# A nanobody against a Luteibacter BrnT family toxin

The starting design was a 124-residue nanobody that met its target, a BrnT family toxin from Luteibacter, mainly through CDR2 and CDR3. All structures and binding effects here were computed; none were measured.

Target: MTGPRFEWDDEKARKNLSKHGITFTSAAEVFKDAWVLEEPDDRDYSEHRHIAIGVANRQTLFVVFTPRGESIRLISARKAARHEFTRYWNNRLLHA

Starting nanobody: QVQLVESGGGLVQPGGSLRLSCAASGFTSSLYAMAWFRQAPGKEREGVSWLKVLFGVTTYVDSVKDRFTISRHNANNTVYLQMNMLKPEDTAIYYCAALREFRTTIPRENYDYWGQGTQVTVSS

This is the structural model for those sequences.
Amino acid sequence: MTGPRFEWDDEKARKNLSKHGITFTSAAEVFKDAWVLEEPDDRDYSEHRHIAIGVANRQTLFVVFTPRGESIRLISARKAARHEFTRYWNNRLLHA
Amino acid sequence: QVQLVESGGGLVQPGGSLRLSCAASGFTSSLYAMAWFRQAPGKEREGVSWLKVLFGVTTYVDSVKDRFTISRHNANNTVYLQMNMLKPEDTAIYYCAALREFRTTIPRENYDYWGQGTQVTVSS
Repeated sequence: MTGPRFEWDDEKARKNLSKHGITFTSAAEVFKDAWVLEEPDDRDYSEHRHIAIGVANRQTLFVVFTPRGESIRLISARKAARHEFTRYWNNRLLHA
Repeated sequence: QVQLVESGGGLVQPGGSLRLSCAASGFTSSLYAMAWFRQAPGKEREGVSWLKVLFGVTTYVDSVKDRFTISRHNANNTVYLQMNMLKPEDTAIYYCAALREFRTTIPRENYDYWGQGTQVTVSS
């Protein structure tokens, strides 16, 4: 009841788990991180795709999503690359 | 037309309490975040407390942690800041801000909507 609904394509979720070891249910927890970085996806300049870099289950994750009204559609999730990890933690230390 | 209106500021003695309110109107959809910022004379506007509205996640700057509480009334888009154990250092104009888009909620520069501010003065 509280918080937005998360949605995804089940086949993509299974492929993501196989490829990256990250379930979409765990990836959704990134949005509960108060320090999450969120922005439009640079790789697509489209306002339809966004990225989130945040911590879930003691891992810093990189999550691609599309806002869908009051829902969030998850597209992919993986561990943050070194640059993404550094960007997240630098922002957190600067503003904490 | 989107509006944020703060109220509840005033003069209080050290150790006292105040409750700020921010009434948000004119929004056609849920806000992503609302936050309180403050600006003391001669200083930059700094974050105080943040609420990710959709997720119910709250965050506080360390200097106010355990003294201030941000909360929301679900029925009327009103956000509150309960300020307890006030110190002279808390003297500032307090601003309510809102963010509609999915962006990082902490930086001041990501907030699109701002109230006019309410003065809080804690006299020693």

Numbering is sequential along each chain, with no antibody scheme applied. In CDR2, Phe55 lay against the target's Pro4, Phe6, Phe31 and Ile72, while Val57 and Thr59 covered its Ala34. In CDR3, Phe102 rested on the target's Phe65, Pro67 and Ile72, Thr104 paired backbones with its Glu38, and Ile106 touched its Trp35 and His95. Ser30 and Tyr32 of CDR1 hydrogen-bonded to the target's Glu70 and Glu38, respectively.

## The target's Phe31 to Glu38 stretch

The first candidate, Lys52Arg/Thr104Asn, was a large predicted improvement on the start. In CDR2, Lys52 had hydrogen-bonded to the target's Phe31 backbone; arginine instead bonded to the backbone of Ala34 and Val36 and formed a salt bridge with Glu38. In CDR3, Asn104 kept the backbone pairing with the target's Glu38 and traded a further bond to that backbone for one to Asn91. Either substitution could have supplied the gain, and both were carried forward.

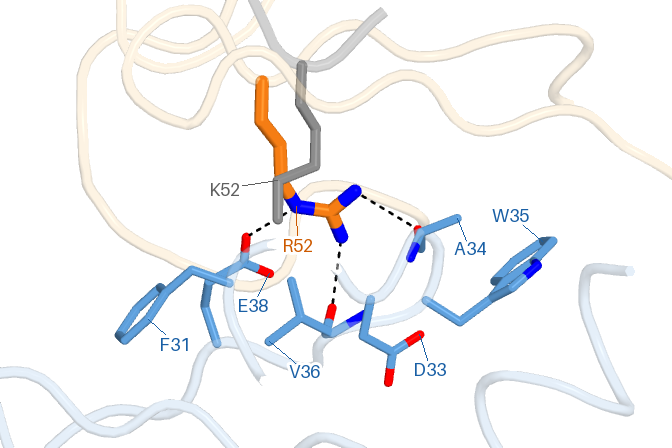
Lys52Arg near the target's Phe31, Ala34, Val36 and Glu38, with the old side chain gray, the new one orange and target residues blue. Only one of the repeated predictions is pictured each time, with dashes for its possible hydrogen bonds; the description keeps to bonds found in a majority of the models.

With Phe55Glu applied, predicted binding went down sharply. The CDR2 ring had contacted the target's Phe31, Val36, Phe65 and Ile72. Glutamate touched only Pro4 and Phe31 and brought its charge near the target's Glu38, so lost hydrophobic contact and repulsion probably both counted in this setting.

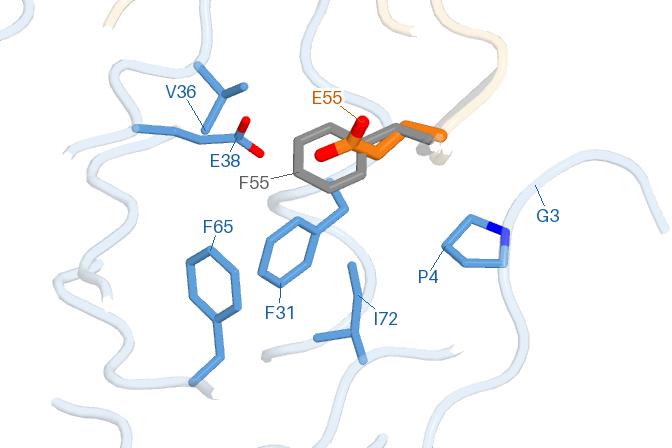
Phe55Glu among the target's Phe31, Val36, Glu38, Phe65 and Ile72.

Upon Arg52Leu/Ile106Leu, the complex was predicted to form far less readily. No reliable pose emerged. Leucine could not supply Arg52's hydrogen bonds or salt bridge, a plausible cause, although the CDR3 change beside the target's Trp35 and His95 may have contributed.

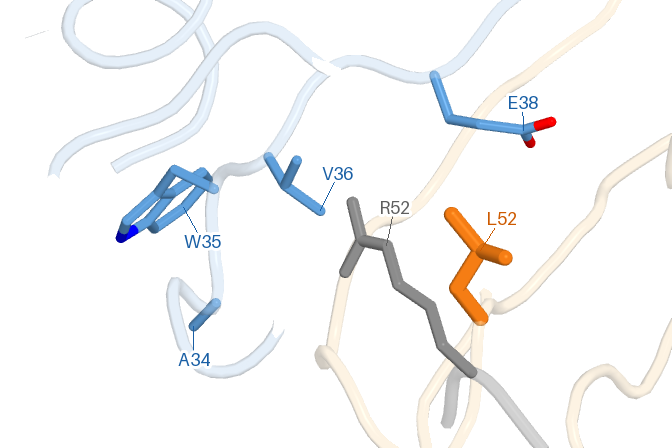
Arg52Leu beside the target's Ala34, Val36 and Glu38.

Thr59Ile/Asn104Gln was a predicted regression from the running best. Lacking a hydroxyl, Ile59 in CDR2 lost the hydrogen bond to the target's Ala34 backbone, and its Trp35 contact went too. The longer Gln104 still reached the target's Asn91 but no longer paired with the Glu38 backbone. Either loss could have mattered.

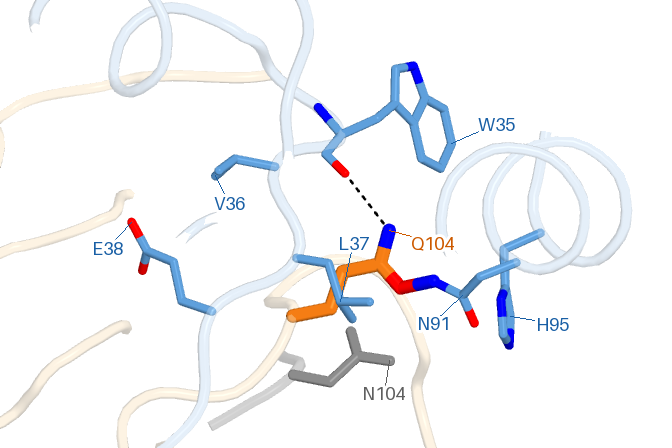
Asn104Gln near the target's Leu37, Glu38 and Asn91.

## CDR3 on the target's helix and strands

With Ile106Pro, predicted binding went up, and this candidate became the running best. Proline touched the target's Trp35 and His95 just as isoleucine had, so local contacts did not explain the gain; it may have stiffened CDR3 in a suitable shape. Meanwhile, the binder's Arg52 moved its backbone bonds to the target's Phe31 and Asp33.

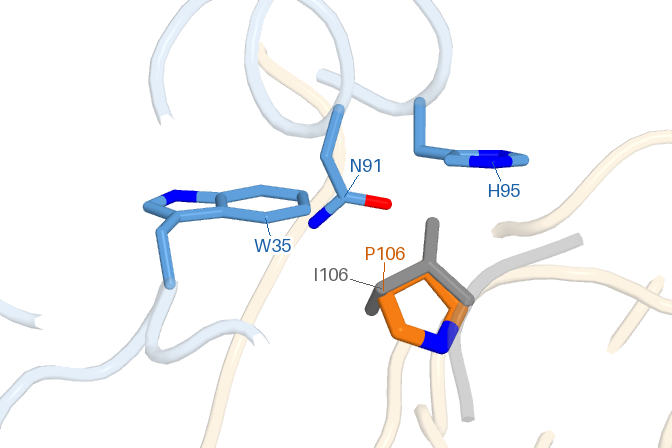
Ile106Pro beside the target's Trp35 and His95.

Upon Phe102Arg, the modelled complex formed far less readily. The CDR3 ring had sat against the target's His50, Phe65, Pro67 and Ile72, and with arginine the binder had no dependable placement. In these surroundings, a flexible charged chain apparently could not stand in for the ring.

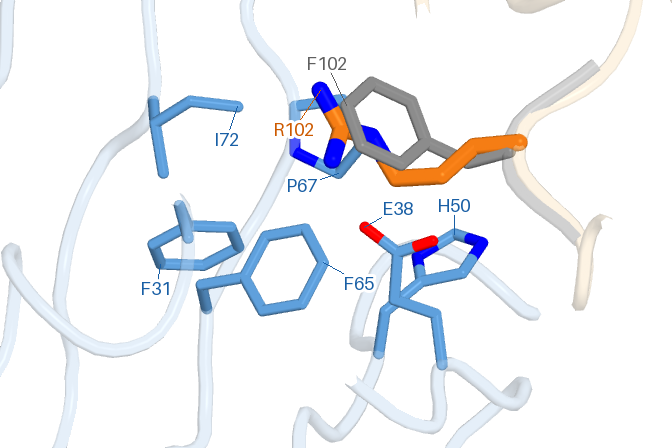
Phe102Arg, laid onto the earlier design's pose, near the target's His50, Phe65, Pro67 and Ile72.

The next candidate, Phe102Arg/Arg108Pro, was a large predicted regression. Arg108 in CDR3 had made no lasting contact with the target, and proline there did not restore a credible pose.

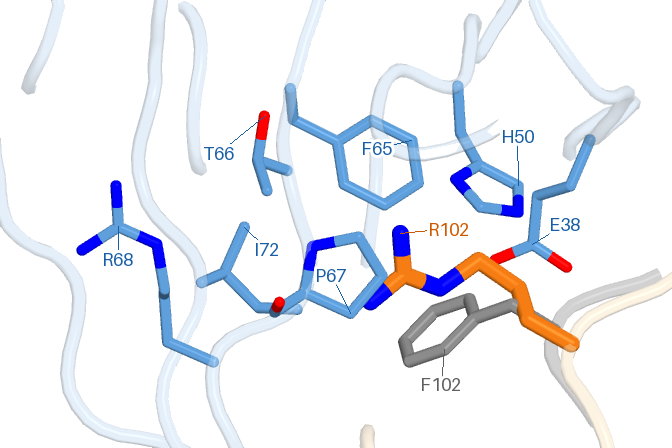
Phe102Arg, overlaid on the earlier pose, with the target's Glu38, His50, Phe65 and Pro67.

With Phe102Arg/Pro107Leu, expected binding fell steeply. Pro107 in CDR3 had touched the target's His95, but the new pose was too uncertain to read. Since Phe102Arg alone had done the same, leucine's own effect remained unknown.

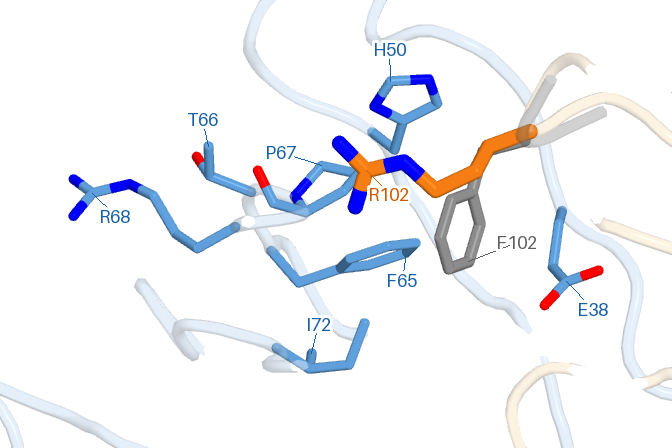
Phe102Arg, placed in the earlier pose, beside the target's His50, Phe65, Pro67 and Ile72.

## Both loops around the target's Glu38

Upon Arg52Trp, the complex was predicted to form much less readily. Arginine had bonded to the target's Phe31 and Asp33 backbone and paired with Glu38. A bulky neutral ring was unlikely to reproduce that arrangement, and the model found no convincing pose.

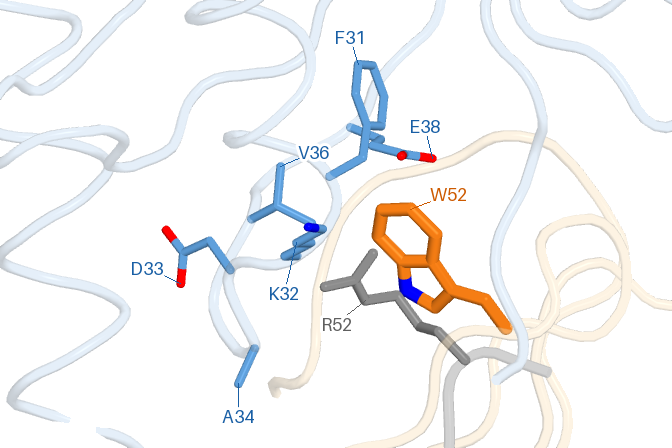
Arg52Trp near the target's Phe31, Asp33 and Glu38.

Thr105Asn was a large computed regression from the running best. Thr105 in CDR3 had only grazed the target's Glu38, so contacts did not explain why the pose became uncertain. Its branched side chain may have helped shape the loop.

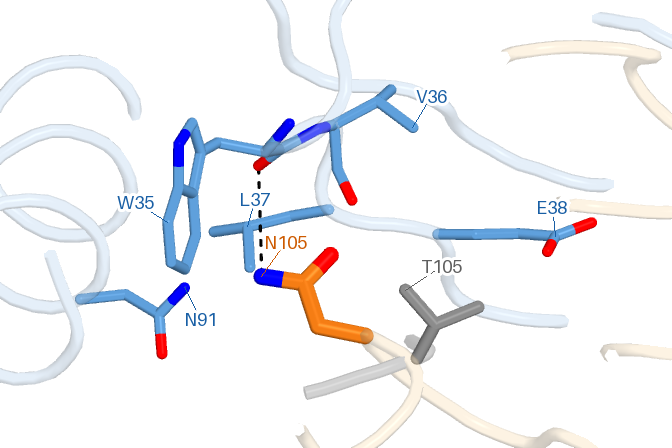
Thr105Asn alongside the target's Val36, Leu37 and Glu38.

With Phe55Trp/Thr59Ile, predicted binding dropped a long way. The larger ring gained the target's Phe6 and Lys32 but left Ile72, and Ile59 again lacked the bond to the target's Ala34. The binder's Arg52 also lost its Glu38 salt bridge and Phe31 bond, gaining one to Ala34. Extra bulk may have unsettled CDR2, though the substitutions were not separated.

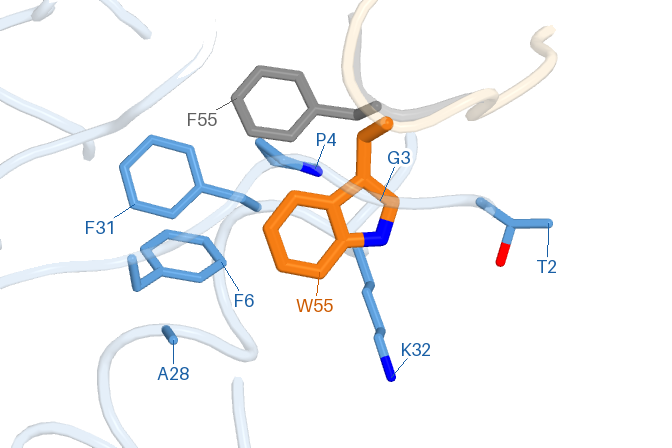
Phe55Trp among the target's Pro4, Phe6, Phe31 and Lys32.

Upon Asn104Lys, the modelled complex formed far less readily. Asparagine had touched the target's Leu37, paired with the Glu38 backbone and bonded to Asn91; lysine gave no trustworthy pose. Even with an acidic target residue nearby, the site seemed to prefer a short polar side chain.

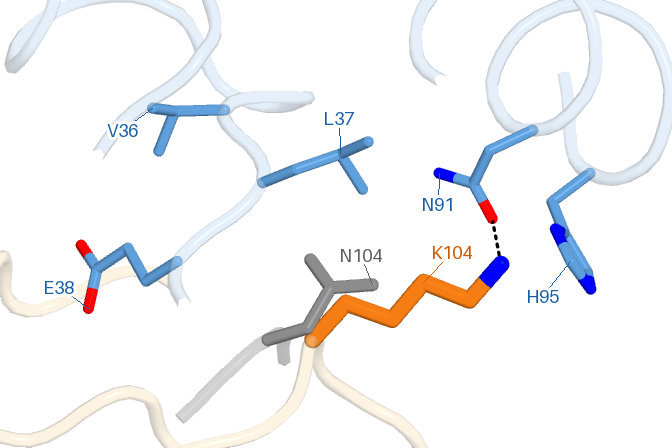
Asn104Lys near the target's Leu37, Glu38 and Asn91.

## The target's N-terminus and neighboring strands

Leu54Trp/Thr59Pro was a predicted regression. In CDR2, Trp54 kept leucine's contact with the target's Pro4 but exchanged Glu70 for Ile72. Pro59 stayed against the target's Ala34 and Trp35 yet could not donate a hydrogen bond, a possible cost shared with both Thr59Ile candidates.

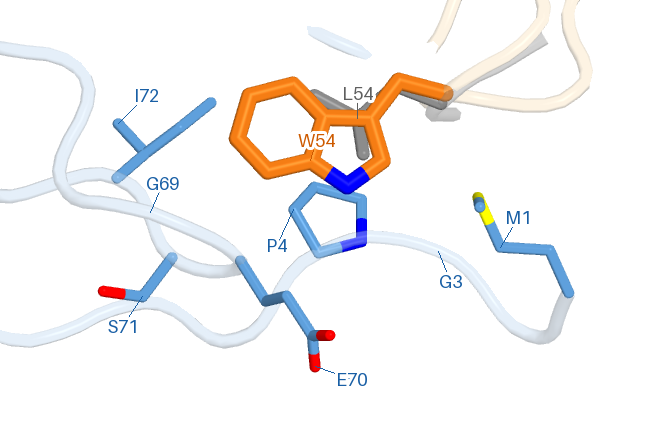
Leu54Trp beside the target's Pro4, Glu70 and Ile72.

With Phe55Glu/Phe102Arg, predicted binding went up, and the pair joined the running best. Arg102 kept the ring's contacts with the target's His50, Phe65 and Pro67, lost Ile72 and added a salt bridge to Glu38. Glu55 gave up the target's Phe31 and Ile72, retained Pro4 and sat near Glu38. The binder's Leu54 also gained a backbone bond with the target's Gly3.

Each substitution had been strongly unfavorable alone, although Phe55Glu was tested before Pro106 arrived. Plausibly, Arg102 offset the repulsion between the binder's Glu55 and the target's Glu38, while the acids made a suitable environment for arginine.

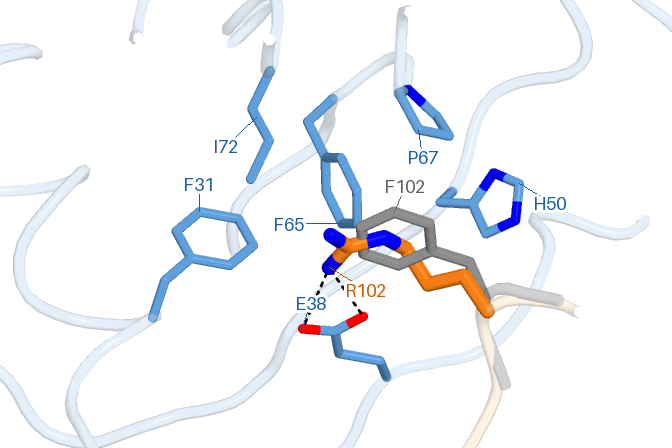
Phe102Arg among the target's Glu38, His50, Phe65 and Pro67.

Upon Arg52Lys/Pro106Gly, the complex was predicted to form far less readily. Lysine lost the bonds to the target's Phe31 and Asp33 backbone and only brushed the surface, while glycine lost the Trp35 and His95 contacts. The binder's Asn104 also let go of the target's Asn91. Poorer hydrogen bonding and a looser CDR3 could both have contributed.

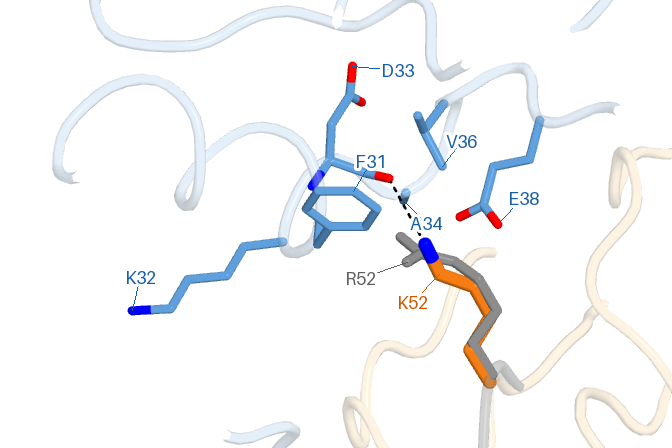
Arg52Lys near the target's Phe31, Asp33, Val36 and Glu38.

Leu54Glu/Asn104Gln was a large predicted regression from the running best. No pose could be trusted. Leu54 had lain against the target's Gly3, Pro4 and Glu70, where another acid might be repelled, and Gln104 had already accompanied a loss of backbone pairing. Their shares could not be separated.

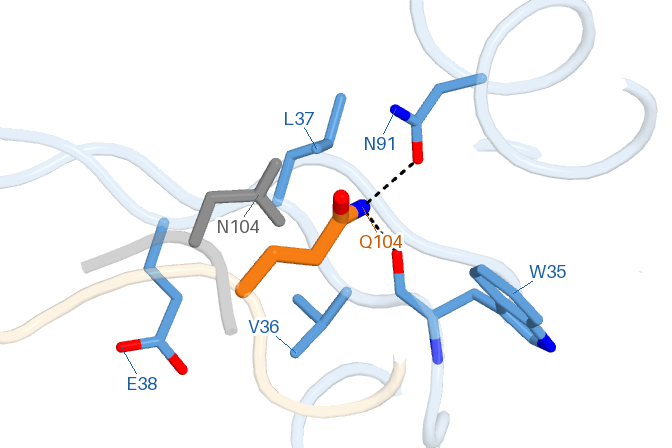
Asn104Gln beside the target's Leu37, Glu38 and Asn91.

## The resulting complex

The best design overall carried Lys52Arg/Phe55Glu/Phe102Arg/Thr104Asn/Ile106Pro. It was predicted to bind far better than the start, with a confidently modelled interface.

Final nanobody: QVQLVESGGGLVQPGGSLRLSCAASGFTSSLYAMAWFRQAPGKEREGVSWLRVLEGVTTYVDSVKDRFTISRHNANNTVYLQMNMLKPEDTAIYYCAALRERRNTPPRENYDYWGQGTQVTVSS

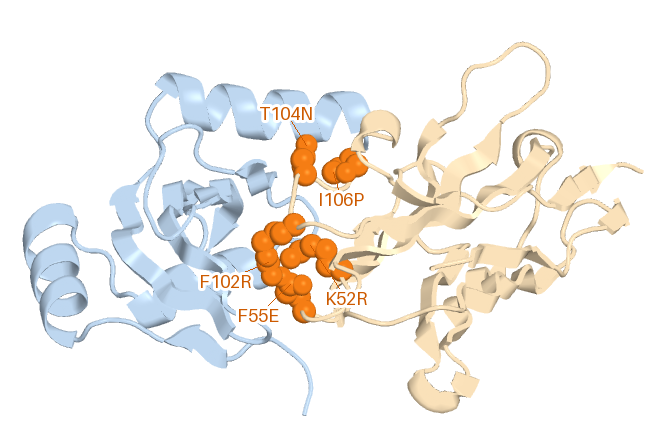
The whole final complex, with the target pale blue, the binder pale orange and side chains that differ from the start as orange spheres.

## What this target wants

The predictions favored a binder organized around the target's Glu38, with Tyr32 hydrogen-bonding to it, Arg102 forming a salt bridge and Asn104 pairing with its backbone while reaching Asn91. They also favored arginine at binder position 52, bonding to the target's Phe31 and Asp33 backbone. Binder positions 55 and 102 were best treated together: two phenylalanines were acceptable, glutamate with arginine was better, and mixing those pairs was far worse.

Around this core, the models preferred the binder's Pro106 against the target's Trp35 and His95, and Thr105 left in place. On evidence from combined substitutions only, they also supported Leu54 at the target's N-terminus and Thr59 as a donor to its Ala34 backbone. The changes to avoid were hydrophobic replacements for Arg52, longer side chains at 104 and, more tentatively, tryptophan at 54 or 55.